Fitting a nanobody to an HhH-GPD domain-containing protein

How do we grip a surface where oily side chains sit among charges and backbone polar groups? A binder has to cover the nonpolar parts while compensating any polar group that it strips of water. That is the problem at this site on an HhH-GPD domain-containing protein from Candidatus Bathyarchaeota, and our binder is a nanobody. All the structures and effects on binding are computed estimates, untested by experiment.

Here is the target: MKARKKPNEALDRILSIYPRRWTPNREDPFKALIRTILSQNTNWRNEDKAYRRLEEAISVTPNTISAASFTDIADAIHPAGMYNQRSTIIKEVTKKVLALYDGDLTQVLSKPYPEAREELMKLPGVGKKTADVVLLFNAGKLVLPVDRHIARISKRLGLVPSNADYDTIRLTIEGGTAPENYMDAHIKLIQFGRDVCRAIKPRCGICPISDLCSFPTEAVRNKKSPNETESSLKRRKRAE

And here is the starting nanobody: EVQLVESGGGLVQAGGSLRLSCVASGITVEDAFLAWYRQPPGNERDWVATIWRDFTNYADSVKGRFTVSRDNAKNTLYLQMNSLEPEDTATYYCWDLPNDIWGQGTLVTVSS

Modelled complex:
């Protein structure tokens, strides 16, 4: 299925920056699904705060979420932002989980990938990334979910074309990463995208993989002769 | 828990030198991804220097004048600043990238 390739040197360096290995989330699959929905376009502190508030106020099970009022859910998840839209999604996902699976995601998660992903994607608000996160972290499937940070890093490094779709990026990153490291890689690549390879004002000066990356090379190569003015170089550096 | 404590800032004449220290606890400086940043008065934090294993890099504005180094026995990161200019006036911070921990900063004032 997946092509067997040697680990990519740039990816290995990124993983080495972050010596702490994240512990997999062992929570109930429904709780993990709700947490993953809350993580969409939200920083981890606000996601964690919103999830804890929801768990404390309502308890996160299919039955308790189904019984809860929209207002109670929206108030609880307020720290995550977009709380009205997300409350609607959470209620609708919960209805579907009850209707389709009697509140139990275990049989879906036991199916082979890609069937498991297709089943999860029938749920409202569950796209490829959300499904793959649940499948990796809760079902142990060897799939490396692609978040917007991972997509940006992959494109800037030149590992994929700038117009690559989700699965092209996923398969490429999987091919450059040892399968036992997929959880760790997902977490660390996202953190690298937040800390170094940012969407706006990337910190290319601190990037230890700049020798393997075409994105910052033009800035360095444009510094040529003693004739080049220092102000133009400083202006380009300061833009990072 | 990771803690970073900068010291060595002060008032210095243009052309002078200072060495800043960043004493770390909760991490091993030898293996850590560390950087120096500075915040000039009324401005955003600017990157100064980075060190990780054999990798070092410097902002163009400080290349040739500043040197980042570490003393593994003292678990301390250093910034040697030579040929100081008034534009180097700032609060200097060390940063531990993996844990996203900043020190409290040390003020450097370069008088003309």
């Amino acid at each position: 299925m997946k092509a067997r390739k040697k680990p990519n040197e740039a990816l290995d360096r990124i993983l080495s920056i972050y010596p702490r290995r994240w512990t997999p989330n062992r929570e109930d699959p429904f709780k993990a699904l709700i947490r993953t929905i809350l993580s969409q376009n939200t920083n981890w502190r606000n996601e964690d705060k919103a999830y804890r508030r929801l768990e404390e106020a309502i308890s996160v099970t299919p039955n308790t979420i189904s019984a809860a009022s929209f207002t109670d859910i929206a108030d609880a998840i307020h720290p995550a932002g977009m709380y009205n839209q997300r409350s609607t999604i959470i209620k609708e996902v919960t209805k579907k989980v009850l209707a389709l699976y009697d509140g139990d995601l275990t049989q879906v998660l036991s199916k082979p990938y890609p069937e498991a992903r297709e089943e999860l994607m029938k749920l409202p608000g569950v796209g490829k990334k959300t499904a793959d996160v649940v499948l990796l972290f809760n079902a142990g499937k060897l799939v490396l979910p692609v978040d917007r940070h991972i997509a940006r890093i992959s494109k800037r490094l030149g590992l994929v074309p700038s117009n690559a779709d989700y699965d092209t990026i996923r398969l490429t990153i999987e091919g450059g990463t040892a399968p036992e490291n997929y959880m760790d890689a997902h977490i660390k690549l996202i953190q690298f995208g937040r800390d170094v390879c940012r969407a706006i004002k990337p910190r290319c000066g601190i990037c230890p993989i700049s020798d393997l990356c075409s994105f910052p090379t033009e800035a360095v190569r444009n510094k040529k002769s003693p004739n080049e003015t220092e102000s133009s170089l400083k202006r380009r550096k300061r833009a990072e | 828990e990771v803690q970073l404590v900068e010291s060595g800032g002060g008032l210095v004449q243009a052309g002078g030198s200072l060495r800043l220290s960043c004493v770390a606890s909760g991490i091993t400086v030898e293996d850590a991804f560390l950087a120096w940043y500075r915040q000039p008065p009324g401005n955003e934090r600017d990157w100064v220097a980075t060190i990780w294993r054999d990798f070092t890099n410097y902002a163009d504005s400080v290349k040739g004048r500043f040197t980042v180094s570490r003393d593994n026995a003292k678990n301390t990161l250093y910034l040697q600043m030579n040929s100081l200019e008034p534009e180097d006036t700032a609060t200097y911070y060390c940063w531990d990238l993996p844990n996203d921990i900043w020190g409290q900063g040390t003020l450097v004032t370069v008088s003309s």

Numbering runs sequentially along each chain, without an antibody scheme. The site joins two stretches of the target, one around I17 and Y18, the other from D195 to D211. The binder's F33, in CDR1, and W52, in CDR2, span both, while its framework residue W47 rests on the target's G205 and I206. We compare each variant with the parent, meaning the best design so far.

The variant A59Q gives predicted affinity on a par with the parent. Neither alanine nor glutamine at this CDR2 position makes a lasting contact with the target, so the added amide seems to have little to do. We keep alanine.

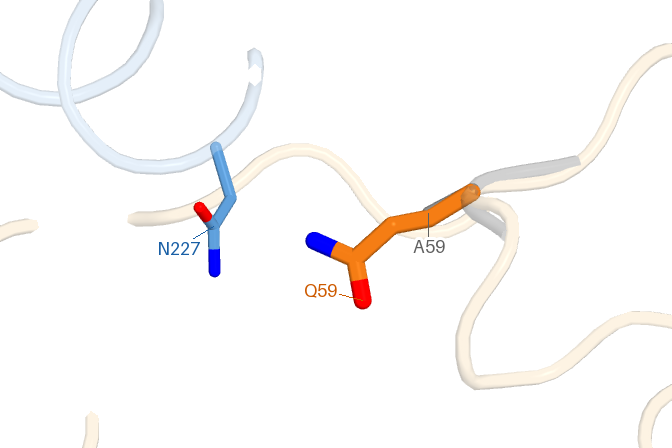
A59Q is shown near target N227, with the old binder laid onto the new pose, the old side chain gray, the new one orange and the target blue. The close-ups each come from a single predicted structure, whose polar contacts are dashed; the description keeps to bonds found in a majority of the models.

The pair F33A and F55Y is expected to weaken binding greatly. In the parent, F33 lies against the target's I17, I206 and P208, and F55, in CDR2, against its C207 and P208. The variant cannot be placed reliably on the target. Removing one ring could leave a hollow, and adding a hydroxyl to the other could bury a polar group, but we cannot separate the two effects. We take neither replacement.

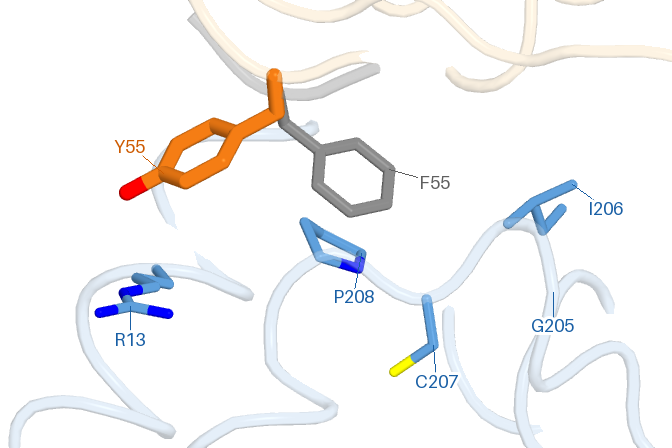
F55Y is shown with target R13, G205, I206, C207 and P208, the variant laid onto the earlier pose.

Here is the binder carrying P98I and D100N, both in CDR3, which outperforms the parent in predicted binding. Isoleucine touches the target's I17 and Y18, just as proline does, and position 100 has no steady partner before or after. Isoleucine may fit that nonpolar surface better or free the loop's backbone, though the contacts do not settle the cause. Both replacements go forward.

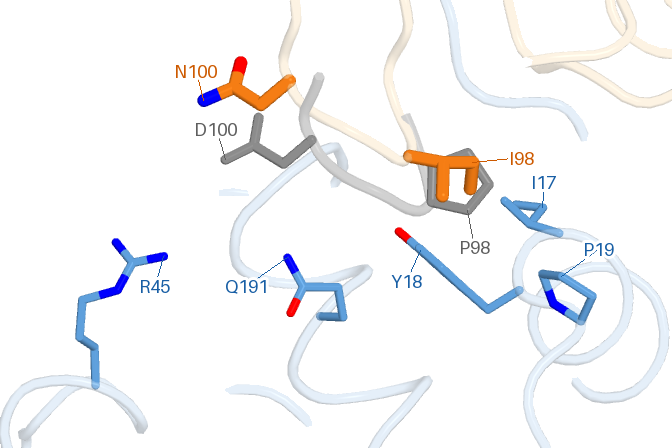
P98I and D100N are shown with target I17, Y18, P19, R45 and Q191.

When L97F is introduced into the parent, modelled binding declines. This CDR3 leucine meets the target's Y18 and D195, and phenylalanine adds I17 and V196, while the binder's F55 loses a contact it has in this parent with target I206. Touching more residues need not mean fitting better, and perhaps the ring is hard to accommodate among its neighbours. Leucine stays.

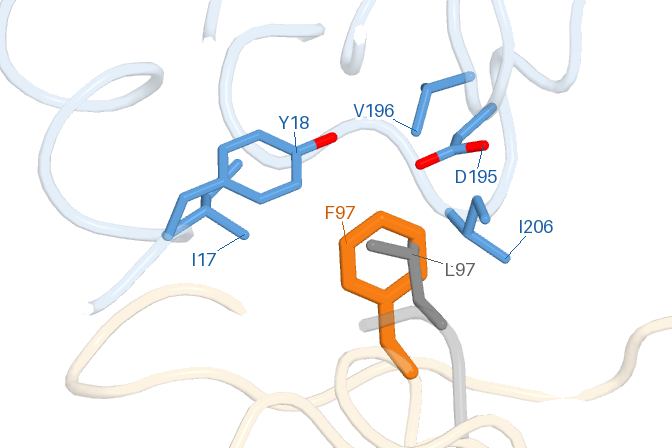
L97F is shown with target I17, Y18, D195, V196 and I206.

The variant F33L brings a gain in predicted affinity. Of phenylalanine's target partners, I17, I206 and P208, leucine keeps only P208. Elsewhere, the binder's T50 gains a hydrogen bond to the backbone of target G205, and its W52 reaches target R13, while its F55 and W95 let go of target I206 and R203, respectively. A smaller, still nonpolar side chain may let CDR2 settle more favorably. This becomes the parent.

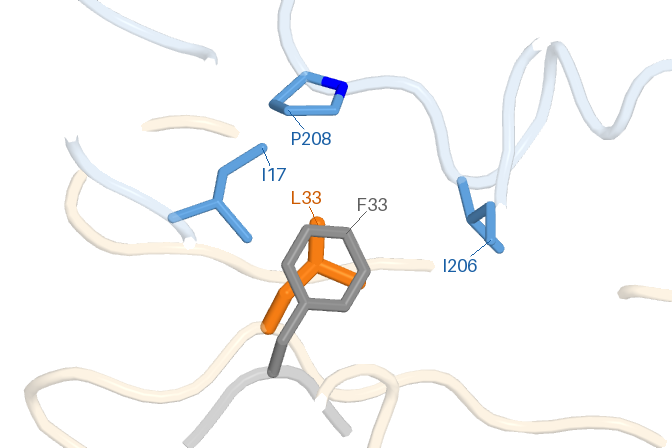
F33L is shown with target I17, I206 and P208.

F55S is expected to weaken binding severely. The phenyl ring covers the target's C207 and P208, and with serine no dependable binding arrangement emerges. A short, polar side chain probably cannot replace that nonpolar cover, so we keep phenylalanine.

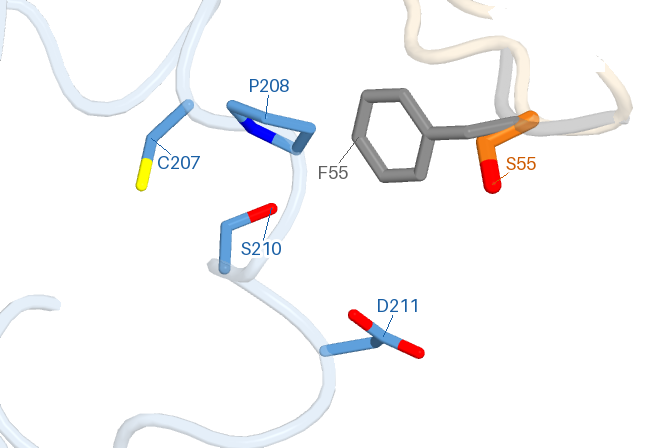
F55S is shown with target C207, P208, S210 and D211, the variant laid onto the earlier pose.

Now take the binder carrying N100D, which roughly matches the parent in predicted binding. Neither residue holds on to the target. Because this undoes half of the earlier CDR3 pair at no clear cost, P98I is the likely source of that gain. The parent keeps N100.

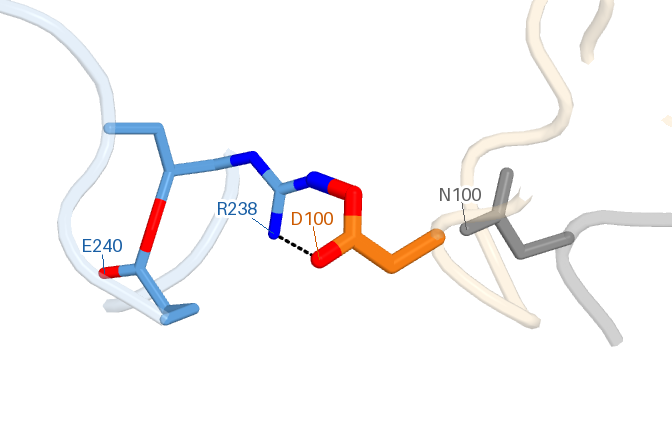
N100D is shown with target R238 and E240.

When N57D goes into the parent, computed binding falls sharply. This CDR2 asparagine makes a hydrogen bond to the backbone of target G205, whereas the aspartate variant finds no convincing placement. Aspartate has nearly the same shape, but it is charged and lacks the amide's hydrogen bond donor, which would suit it poorly if the partner is a backbone carbonyl. Asparagine stays.

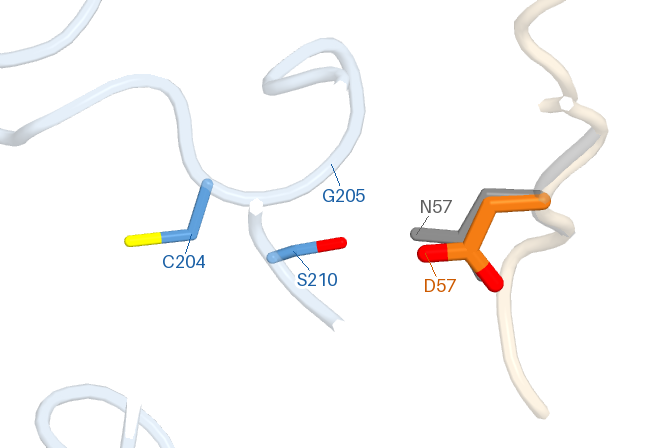
N57D is shown with target C204, G205 and S210, the variant laid onto the earlier pose.

The variant L97F, made from the present parent, gives a gain in predicted affinity. Leucine here touches the target's D195 and V196, and phenylalanine extends that to I17, Y18 and I206. The binder shifts, bringing its L33 onto target I17 and its F55 onto target D211, while its I98 leaves I17.

Why does the same replacement now help? The two parents differ only at position 33. A phenylalanine at either 33 or 97 reaches the target's I17 and I206, so two rings plausibly compete for space that a ring and a leucine can share. We carry F97 forward.

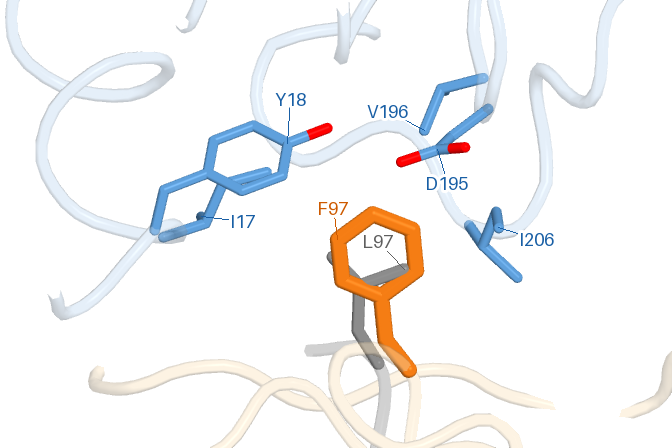
L97F is shown in this parent with target I17, Y18, D195, V196 and I206.

N57G is expected to weaken binding greatly. Glycine gives up the hydrogen bond to target G205, the binder moves, and its L33 and F55 lose target I17 and D211, respectively. Since glycine adds no charge, the simplest reading of both replacements at 57 is that the amide itself matters. We keep it.

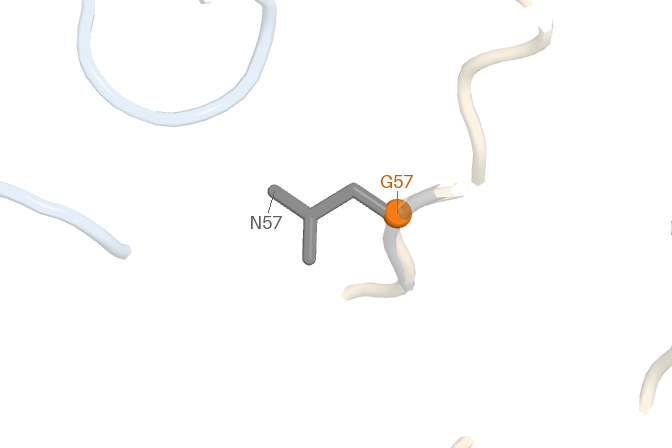
N57G is shown with the old binder laid onto the new pose and no target residue near enough to draw.

Consider the binder carrying A35G, which underperforms the parent in predicted binding. This CDR1 alanine only grazes target I206; glycine has no stable contact, and the binder changes position. The methyl group may fill a small space, or alanine may steady the backbone. Alanine remains.

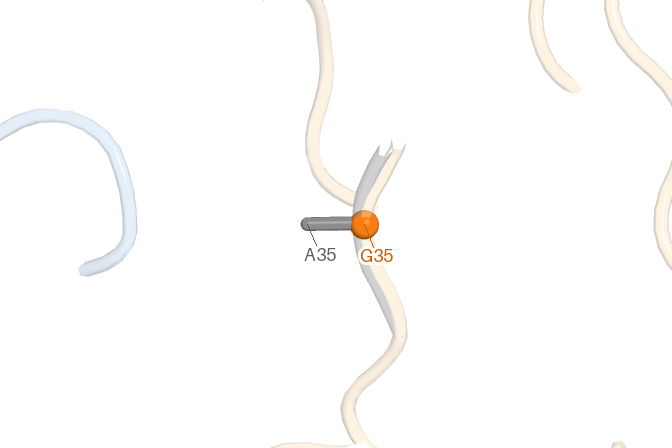
A35G is shown with the old binder laid onto the new pose and no target residue within drawing range.

When R53N is introduced into the parent, modelled binding declines. The CDR2 arginine just brushes target S16, asparagine makes no persistent contact, and the pose moves. So faint a contact hardly explains the loss, although arginine's length or charge could contribute. We retain arginine.

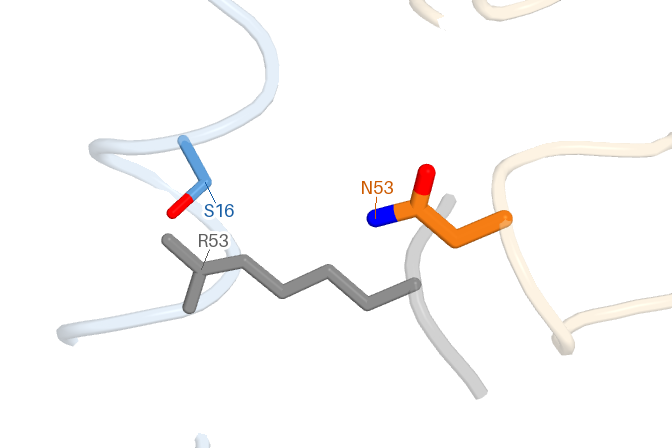
R53N is shown with target S16.

The variant L33A gives a large loss in predicted affinity. Leucine sits against the target's I17 and P208, and with alanine the complex has no trustworthy pose. A methyl group is probably too short to bridge them, so the benefit of shrinking this side chain has a limit. Leucine stays.

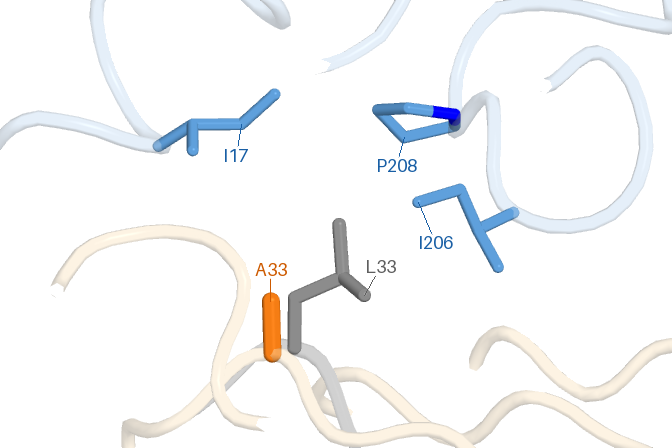
L33A is shown with target I17, I206 and P208, the variant laid onto the earlier pose.

L33M is expected to weaken binding greatly. Methionine keeps target P208 but loses I17, and the binder shifts so that its W47 meets target I206 and its I98 meets target I17. Contacts alone do not explain so large a drop. Leucine's branched shape may fill this space better than a flexible, unbranched chain, and we keep the parent.

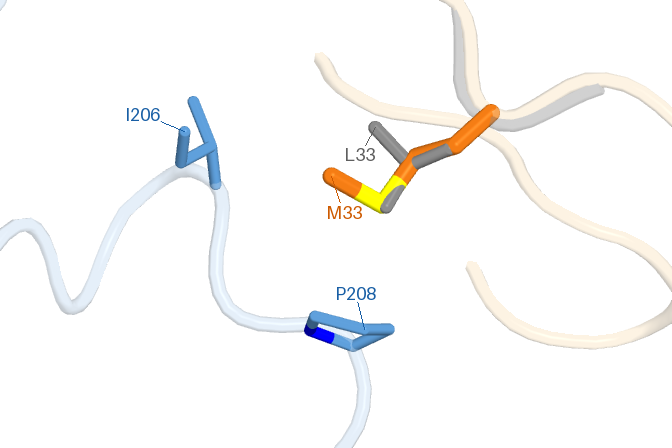
L33M is shown with target I206 and P208, the old binder laid onto the new pose.

The best design therefore carries F33L, L97F, P98I and D100N. It is predicted to bind far better than the starting nanobody, and its interface is modelled with confidence.

Here is its sequence: EVQLVESGGGLVQAGGSLRLSCVASGITVEDALLAWYRQPPGNERDWVATIWRDFTNYADSVKGRFTVSRDNAKNTLYLQMNSLEPEDTATYYCWDFINNIWGQGTLVTVSS

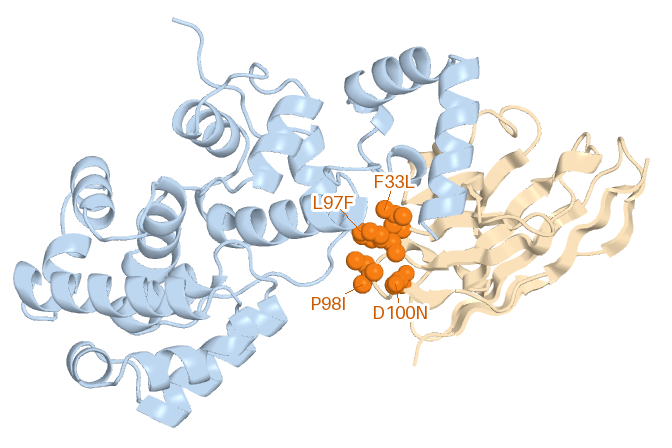
The whole final complex is shown with the target pale blue, the binder pale orange and the side chains that differ from the start as orange spheres.

So what does this target want? The predictions favor nonpolar side chains whose sizes suit one another. They favor leucine at binder position 33, against target I17 and P208, and together with it phenylalanine at 97, across target I17, Y18, D195, V196 and I206. They also favor phenylalanine at 55, over target C207 and P208, and probably isoleucine at 98, beside target Y18 and P19. The binder's W47, W52 and W95 complete the packing, though no variant tests them. The polar anchor is the backbone of target G205, which hydrogen bonds to the binder's T50 and N57.

The predictions argue against phenylalanine at both 33 and 97, alanine or methionine at 33, serine at 55, and loss of the amide at 57. Binder positions 59 and 100 tolerate the replacements tried, but light contact is no guarantee of freedom, since the predictions favor keeping the binder's A35 and R53 as well.